The target is a nitroreductase domain-containing protein from Actinomycetes.

Target sequence: MEFSDVLRGRRMVRNYRTDPIPDATVDRIVRMVHRAPSAGFAQGHRIVVVTDPARRAALAAVAEPWYLEHGFEPWISRAPVQLVLGVREASYHERYQEPDKLDAGEEIPWPVPFWWFDAGALLVLLQLAAAEEGLATGFYSPAAPAELASLAEIAGLPADVAVTGVLTVGHPADDPRHDPAKLAGRRKPTTDLVTWLH

Starting minibinder sequence: GIDLKEITKDEDIRLVMIGAMQQAKKYSDDEKLIKKFLRAAAKLLEEAKKKGKDSADIIGKIVADLLKEFKEKGPNFEEIN

Modelled complex:
């Protein structure tokens, strides 16, 4: 599969076949964590791979009822793999308190909180890695703090790791709600998003 | 508040109860009513597990259907006998 095909094919999927994904395939995908950039190489990203039915159902119970009420397929519980994604902000503070990162003897003030920025880079990397394996992905992140805390508890994450969301992975299935023409009509022109300074 | 060990002895079902409880709290702040919901959910999930119907999508449907009933019935929600 050409890289341009991977880029063009990546989209949010909202239904899956329940066919299992081999552990070796999942391992190839999540090992891309080592290719993920991070400020100062702080490596604050964390991934919990969830494949067992009980924990997949437990994670789904946090978010899926809303989707079902709104006419979606049960895509979260159908996904054979859920990747719970988190960040350890403390990894950045620890790294930037080292002598080579100090600015006038102090840690930088983080006007951009790079732990969230780097988490987005990892998310896209994992989506592309799954697509290269011929798989599809979806993503959910509850808006309520109590729901994020529930995901963290189910995933067994340490208290110093904040959940960013959950990436579902599986073989795509038909989705009656999918309307690619609607999304295409909402794309902004490139000149709104990209400016050249010649 | 609610001790999930008092609701079920099944550790896997208690994990499901974490999310189910958070969703039930969207519809009620009555702890007794939420406990009725959790006990009903635990019974259904335990029964499904005995029949080998414990795939994630079956568990998810059981929880979602019961949440819909909980939302609709409000204070009239009854535990499963």
């Amino acid at each position: 599969m050409e890289f341009s095909d991977v880029l063009r094919g990546r989209r949010m999927v909202r239904n899956y076949r329940t066919d299992p994904i081999p552990d070796a395939t999942v391992d190839r995908i999540v090992r891309m964590v080592h290719r993920a950039p991070s400020a100062g190489f702080a490596q604050g990203h964390r991934i919990v791979v969830v494949t067992d039915p009980a924990r997949r159902a437990a994670l789904a119970a946090v978010a899926e009822p809303w989707y079902l009420e709104h006419g979606f397929e049960p895509w979260i519980s159908r996904a054979p793999v859920q990747l719970v994604l988190g960040v350890r902000e403390a990894s950045y503070h620890e790294r930037y308190q080292e002598p080579d990162k100090l600015d006038a003897g102090e840690e930088i003030p983080w006007p951009v909180p790079f732990w969230w920025f780097d988490a987005g880079a990892l998310l896209v990397l994992l989506q592309l890695a799954a697509a290269e394996e011929g798989l599809a992905t979806g993503f959910y992140s509850p808006a309520a703090p109590a729901e994020l805390a529930s995901l963290a508890e189910i995933a067994g994450l340490p208290a110093d790791v904040a959940v960013t969301g959950v990436l579902t992975v599986g073989h795509p299935a038909d989705d009656p709600r999918h309307d690619p023409a609607k999304l295409a009509g909402r794309r902004k022109p490139t000149t709104d998003l990209v400016t050249w300074l010649h | 508040g609610i001790d999930l060990k008092e609701i079920t002895k099944d550790e896997d079902i208690r994990l499901v109860m974490i999310g189910a409880m958070q969703q039930a709290k969207k519809y009620s702040d009555d702890e007794k009513l939420i406990k009725k919901f959790l006990r009903a959910a635990a019974k259904l999930l335990e029964e499904a597990k005995k029949k080998g119907k414990d795939s994630a999508d079956i568990i998810g449907k059981i929880v979602a259907d019961l949440l819909k009933e909980f939302k609709e019935k409000g204070p009239n929600f009854e535990e499963i006998n």

All structures and effects described here are computed predictions, and real binding may differ.

## Candidate 1: I59L

The binder replacement I59L leaves predicted affinity about the same. Both isoleucine and leucine rest against the target's A57 from the binder's third helix, so this contact seems indifferent to where the side chain branches. The starting sequence remains the best design so far.

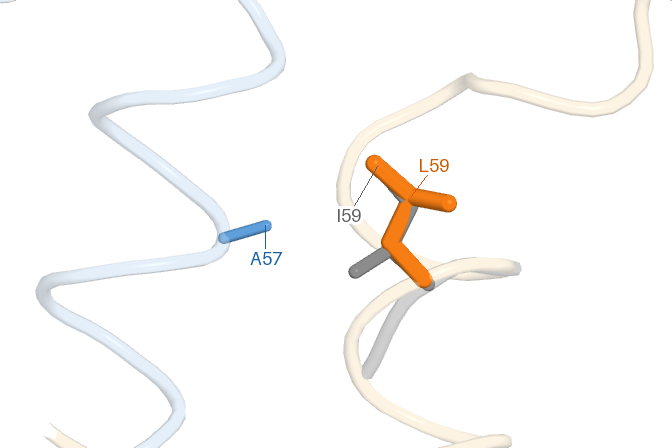
I59L beside target A57, with the old side chain in gray, the new one in orange and the target's residues in blue. Here and below, any dashes link polar atoms that lie close in one sampled model; the description keeps to bonds found in a majority of the models.

## Candidate 2: L67W

L67W is predicted to weaken binding. Tryptophan meets the target's P65 just as leucine does, so the contacts alone don't explain the drop, though the bulky double ring may be harder to accommodate. Leucine stays.

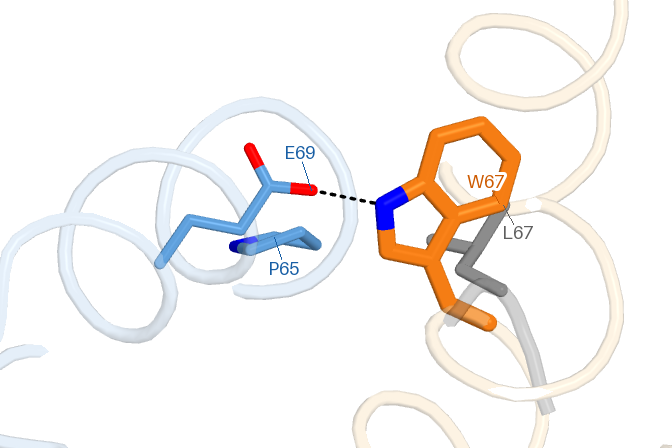
L67W with target residues P65 and E69.

## Candidate 3: L15V and I18V

With L15V and I18V together, predicted affinity decreases sharply. On the binder's first helix, L15 lies against target R55, while I18 touches target S150, E153 and I154. With the valines, the binder can no longer be placed reliably. The shorter side chains may fail to reach these partners, but neither replacement can be blamed individually, and both are dropped.

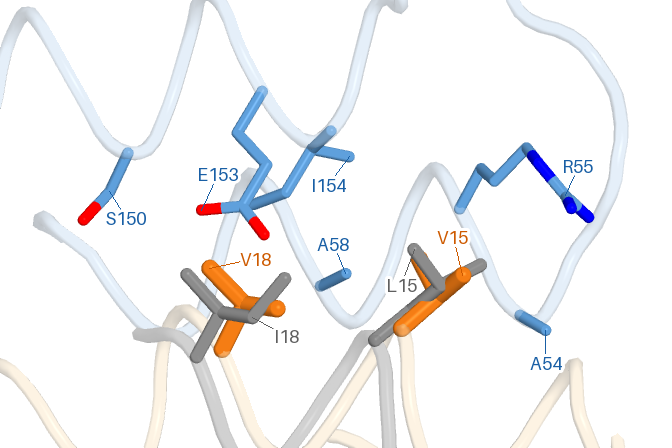
L15V and I18V near target A54, R55, A58, S150, E153 and I154.

## Candidate 4: V16M

V16M is predicted to weaken binding greatly. The binder's valine sits against the target's A57 and A58, whereas methionine leaves the binding arrangement uncertain. Alanines let a neighboring helix come close, which probably leaves little room for a longer side chain. Valine is kept.

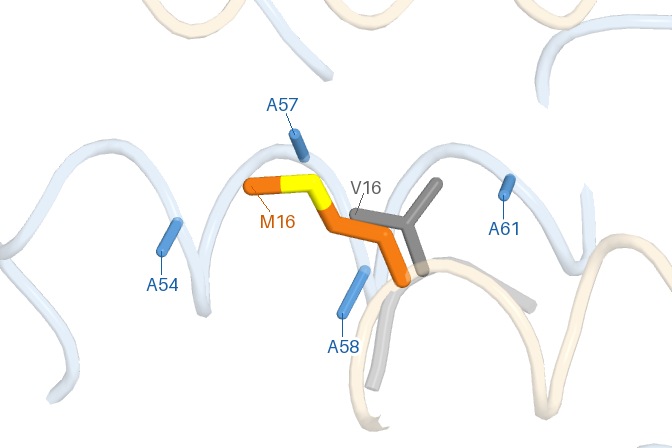
V16M among target alanines A54, A57, A58 and A61.

## Candidate 5: D57Q

Predicted affinity holds steady with D57Q. The binder's aspartate only grazes target S77 and R78. Glutamine makes fuller contact with target T18 and R78, but binder A56 loses touch with target S77. The gain and loss may cancel, and the replacement is not carried forward.

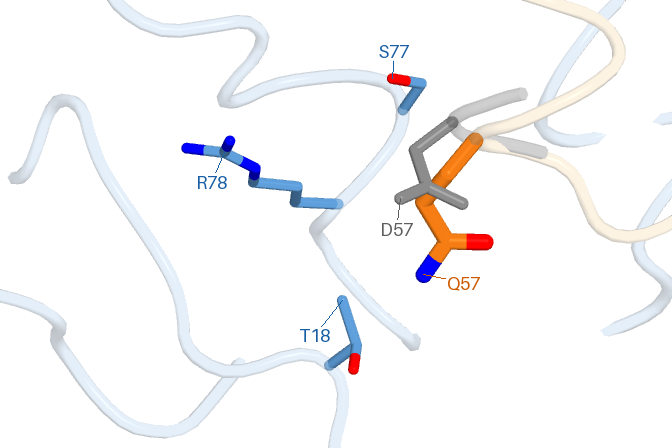
D57Q with target T18, S77 and R78.

## Candidate 6: A56E

A56E brings a large decrease in predicted affinity. The binder's alanine nestles among target P53, R56, A57 and S77, and with glutamate no dependable complex emerges. A long, charged side chain probably fits poorly in so snug a spot, and alanine stays.

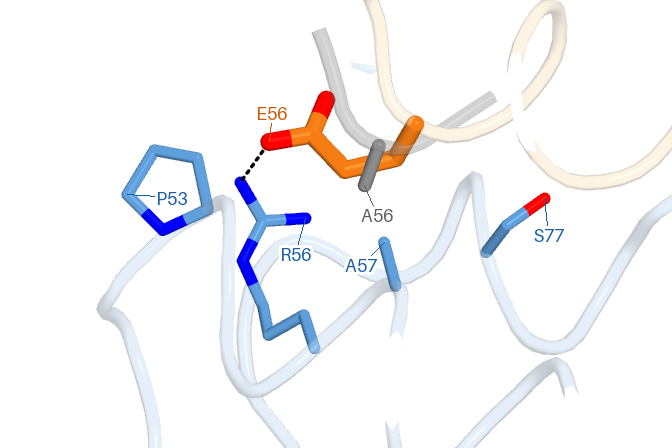
A56E amid target P53, R56, A57 and S77.

## Candidate 7: I18K

I18K is predicted to weaken binding. Isoleucine spans the target's S150, E153 and I154, while lysine contacts only E153, forming a salt bridge with it. That charge pair apparently fails to repay the lost nonpolar contact, and the replacement is set aside.

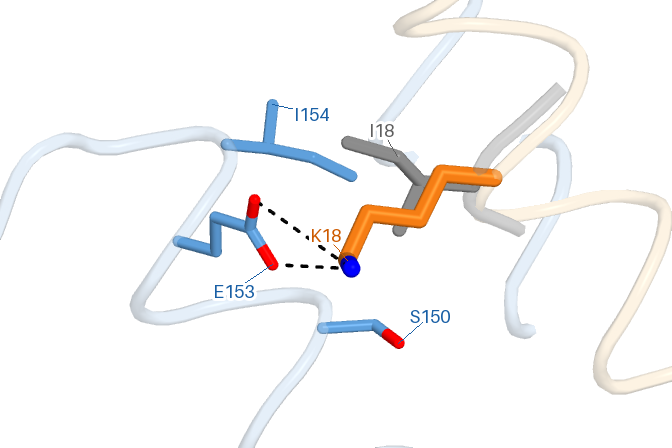
I18K facing target S150, E153 and I154.

## Candidate 8: A56L

Predicted affinity decreases steeply with A56L. Alanine's fit among target P53, R56, A57 and S77 gives way to an uncertain placement of the binder. Since neutral leucine fares as poorly as glutamate, size or shape is a likelier problem than charge alone. The best design so far is unchanged.

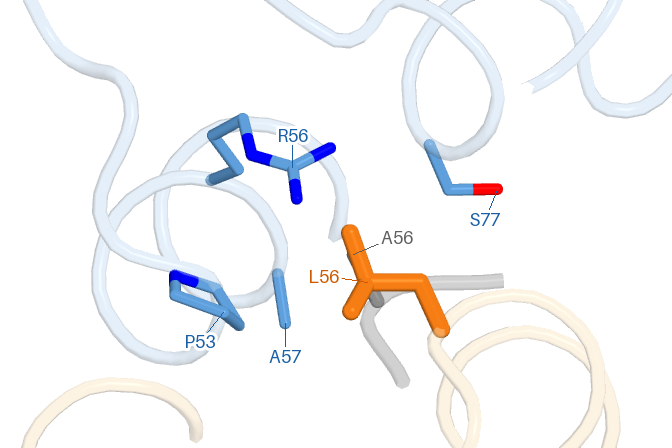
A56L with target P53, R56, A57 and S77.

## Candidate 9: L15K

With L15K, predicted affinity decreases. Lysine still lies along the target's R55, as leucine does, but it brings a positive charge close to the arginine's own. Repulsion is the likely cost, and leucine is retained.

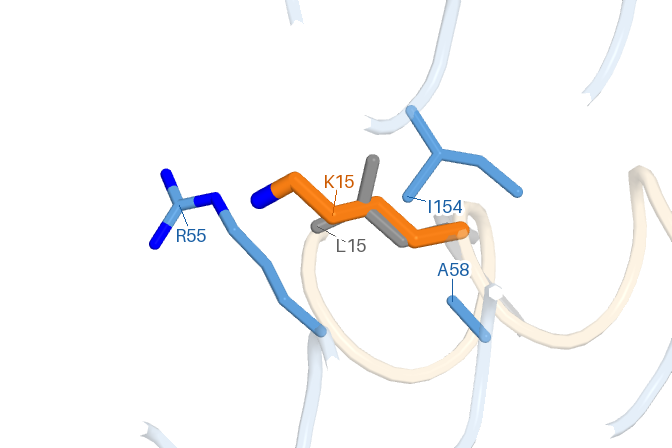
L15K near target R55, A58 and I154.

## Candidate 10: L67Y

L67Y makes no appreciable difference to predicted binding. Tyrosine keeps leucine's contact with target P65, which binder Q23 now also touches, while binder A56 loses target S77. The position seems to accept a single aromatic ring more readily than tryptophan's pair, but the starting sequence is still the best design so far.

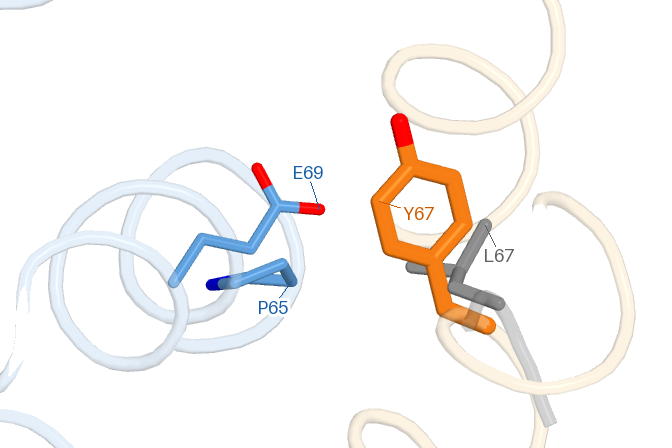
L67Y beside target P65 and E69.

## Candidate 11: A56P

A56P is predicted to strengthen binding. Proline keeps alanine's contacts with target P53, A57 and S77 but gives up target R56. Next door, binder D57 now reaches target P74 and R78, forming a salt bridge with the arginine.

Proline is compact and restricts the backbone, so it may fit where glutamate and leucine do not, while also settling its neighbor into a useful position. This candidate becomes the best design so far.

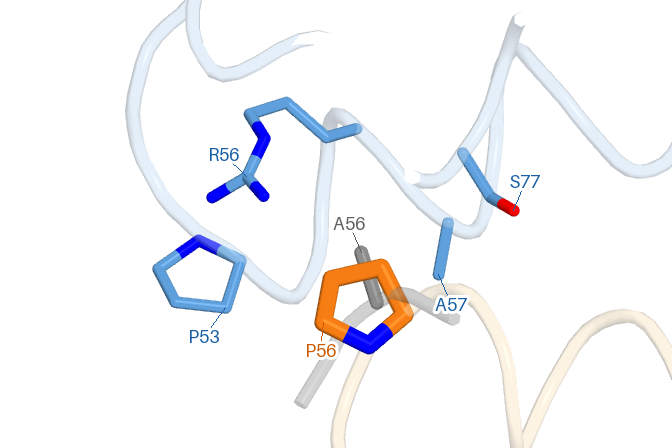
A56P among target P53, R56, A57 and S77.

## Candidate 12: G60Y

Added to the A56P design, G60Y is predicted to weaken binding severely. The binder's glycine only brushes target E64 and L68, and with tyrosine the complex cannot be modelled with confidence. A large, rigid ring may not fit the gap between the two proteins. Glycine stays.

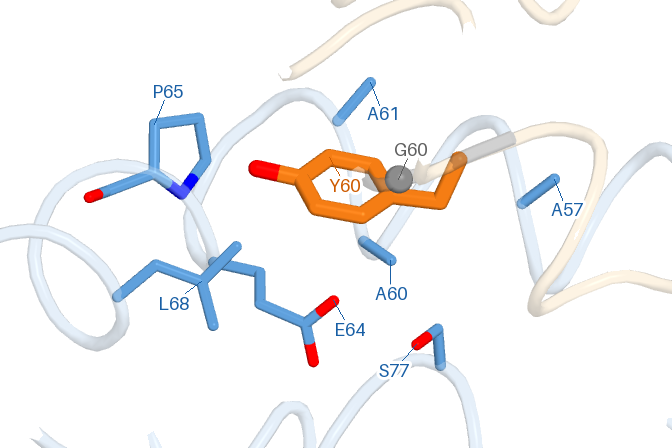
G60Y with target A57, A60, A61, E64, P65, L68 and S77.

## Candidate 13: V16A

V16A causes a large decrease in predicted affinity and is not kept. Valine covers target A57 and A58, whereas the alanine variant has no reliable placement. Taken with V16M, this suggests a narrow size preference, with alanine too short to fill the space and methionine too long.

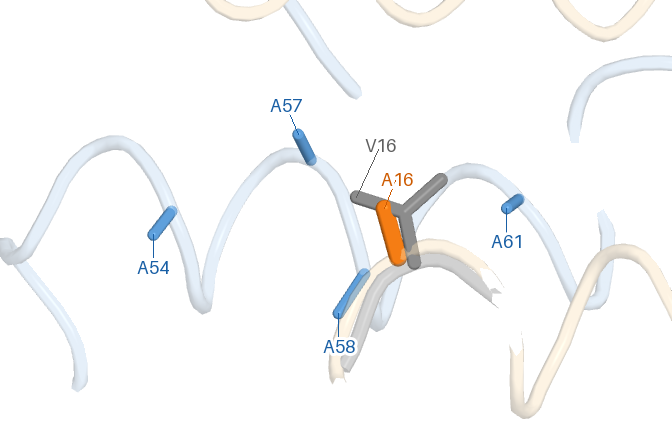
V16A opposite target A54, A57, A58 and A61.

## Candidate 14: I18K on the A56P design

In this background, I18K is predicted to weaken binding greatly. Lysine again trades isoleucine's spread across target S150, E153 and I154 for a salt bridge to E153 alone. This time binder Q22 also loses contact with target A146 and E147, which may account for the heavier penalty. Isoleucine stays.

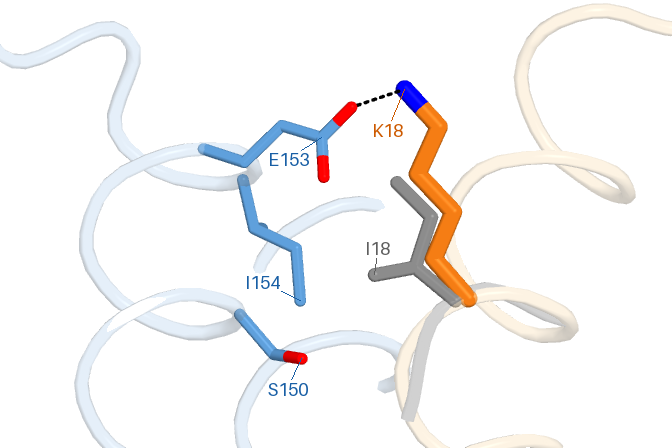
I18K alongside target S150, E153 and I154.

## Candidate 15: A41L and D57E

Predicted affinity increases when A41L and D57E are made together. Position 41, on the binder's second helix, has no consistent contact with the target as either alanine or leucine. Glutamate at binder position 57 keeps aspartate's contacts with target P74 and R78, including the salt bridge.

The contacts therefore don't explain the gain. Both new residues are good helix formers, and glutamate offers extra reach, but neither can be credited alone. Both join A56P in the best design so far.

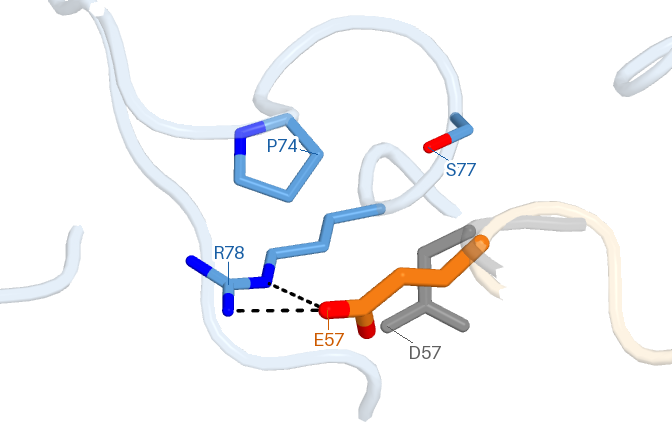
D57E with target P74, S77 and R78.

## Candidate 16: D12I and G60H

The pair D12I and G60H is predicted to weaken binding substantially. Beforehand, binder D12 rests against target A54 and binder G60 skims target E64 and L68. Afterwards, the binder's position is uncertain. Histidine's ring may fit poorly, as tyrosine's seems to, but D12I could also be responsible. Neither is carried forward.

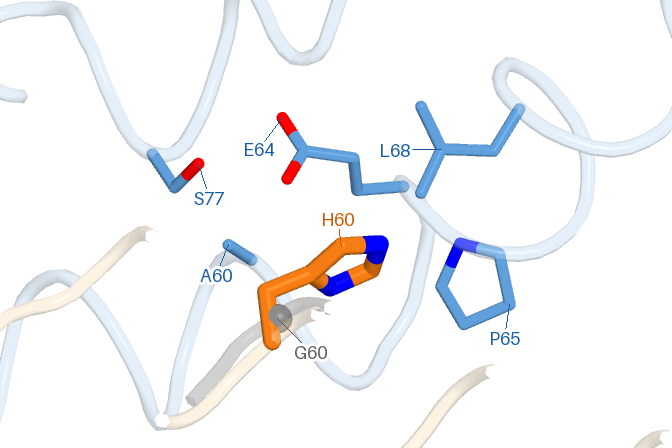
G60H near target A60, E64, P65, L68 and S77.

## Candidate 17: G60L

With G60L, predicted affinity increases. Where glycine hardly reaches the other protein, leucine settles against target A57, A60, A61, E64, P65 and S77. It appears to fill an alanine-lined hollow, and its branched, nonpolar side chain may adapt to that space better than a flat ring. The replacement is kept.

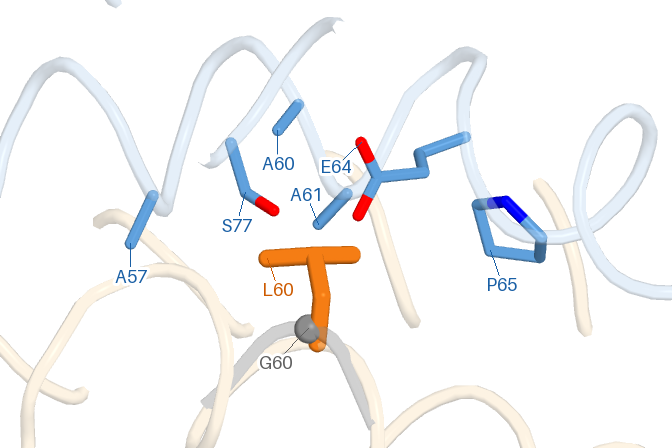
G60L against target A57, A60, A61, E64, P65 and S77.

## What this target wants from a binder

Candidate 17 ranks highest in the series. It carries A41L, A56P, D57E and G60L, its interface is modelled with confidence, and its predicted affinity is far above that of the starting design.

Final sequence: GIDLKEITKDEDIRLVMIGAMQQAKKYSDDEKLIKKFLRALAKLLEEAKKKGKDSPEIILKIVADLLKEFKEKGPNFEEIN

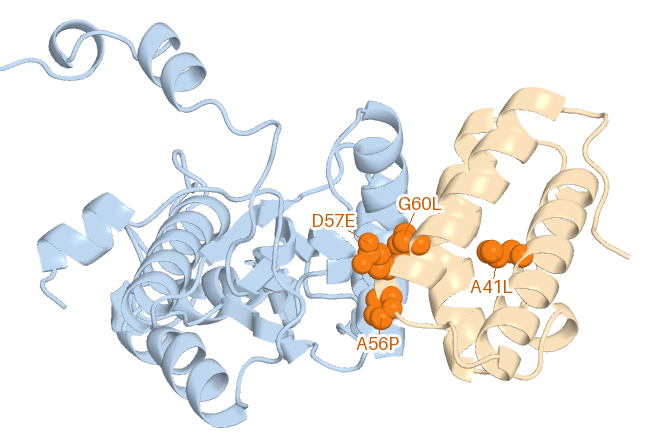
The whole final complex, with the target in pale blue, the binder in pale orange and the side chains that differ from the start as orange spheres.

On the binder's first helix, the predictions favor well-sized nonpolar side chains: leucine at 15 against target R55, valine at 16 against target A57 and A58, and isoleucine at 18 across target S150, E153 and I154. Polar residues accompany them, though none is varied alone. Binder D12 touches target A54, binder Q23 hydrogen bonds to the target's V62 backbone and to its E147, and binder K26 forms a salt bridge with that same glutamate.

On the binder's third helix, they favor a compact proline at 56, an acidic residue at 57 to pair with target R78, and leucine at 60 to fill the hollow beside target A60 and A61. Binder position 59 accepts isoleucine or leucine, and 67 accepts leucine or tyrosine. Binder K71 adds a salt bridge to target E69.

The predictions disfavor lysine at binder positions 15 and 18, shortening both to valine, growing or shrinking the side chain at 16, long side chains at 56, tyrosine and possibly other rings at 60, and tryptophan at 67. Overall, they favor side chains that match the available space, with salt bridges that come without sacrificing a close nonpolar fit.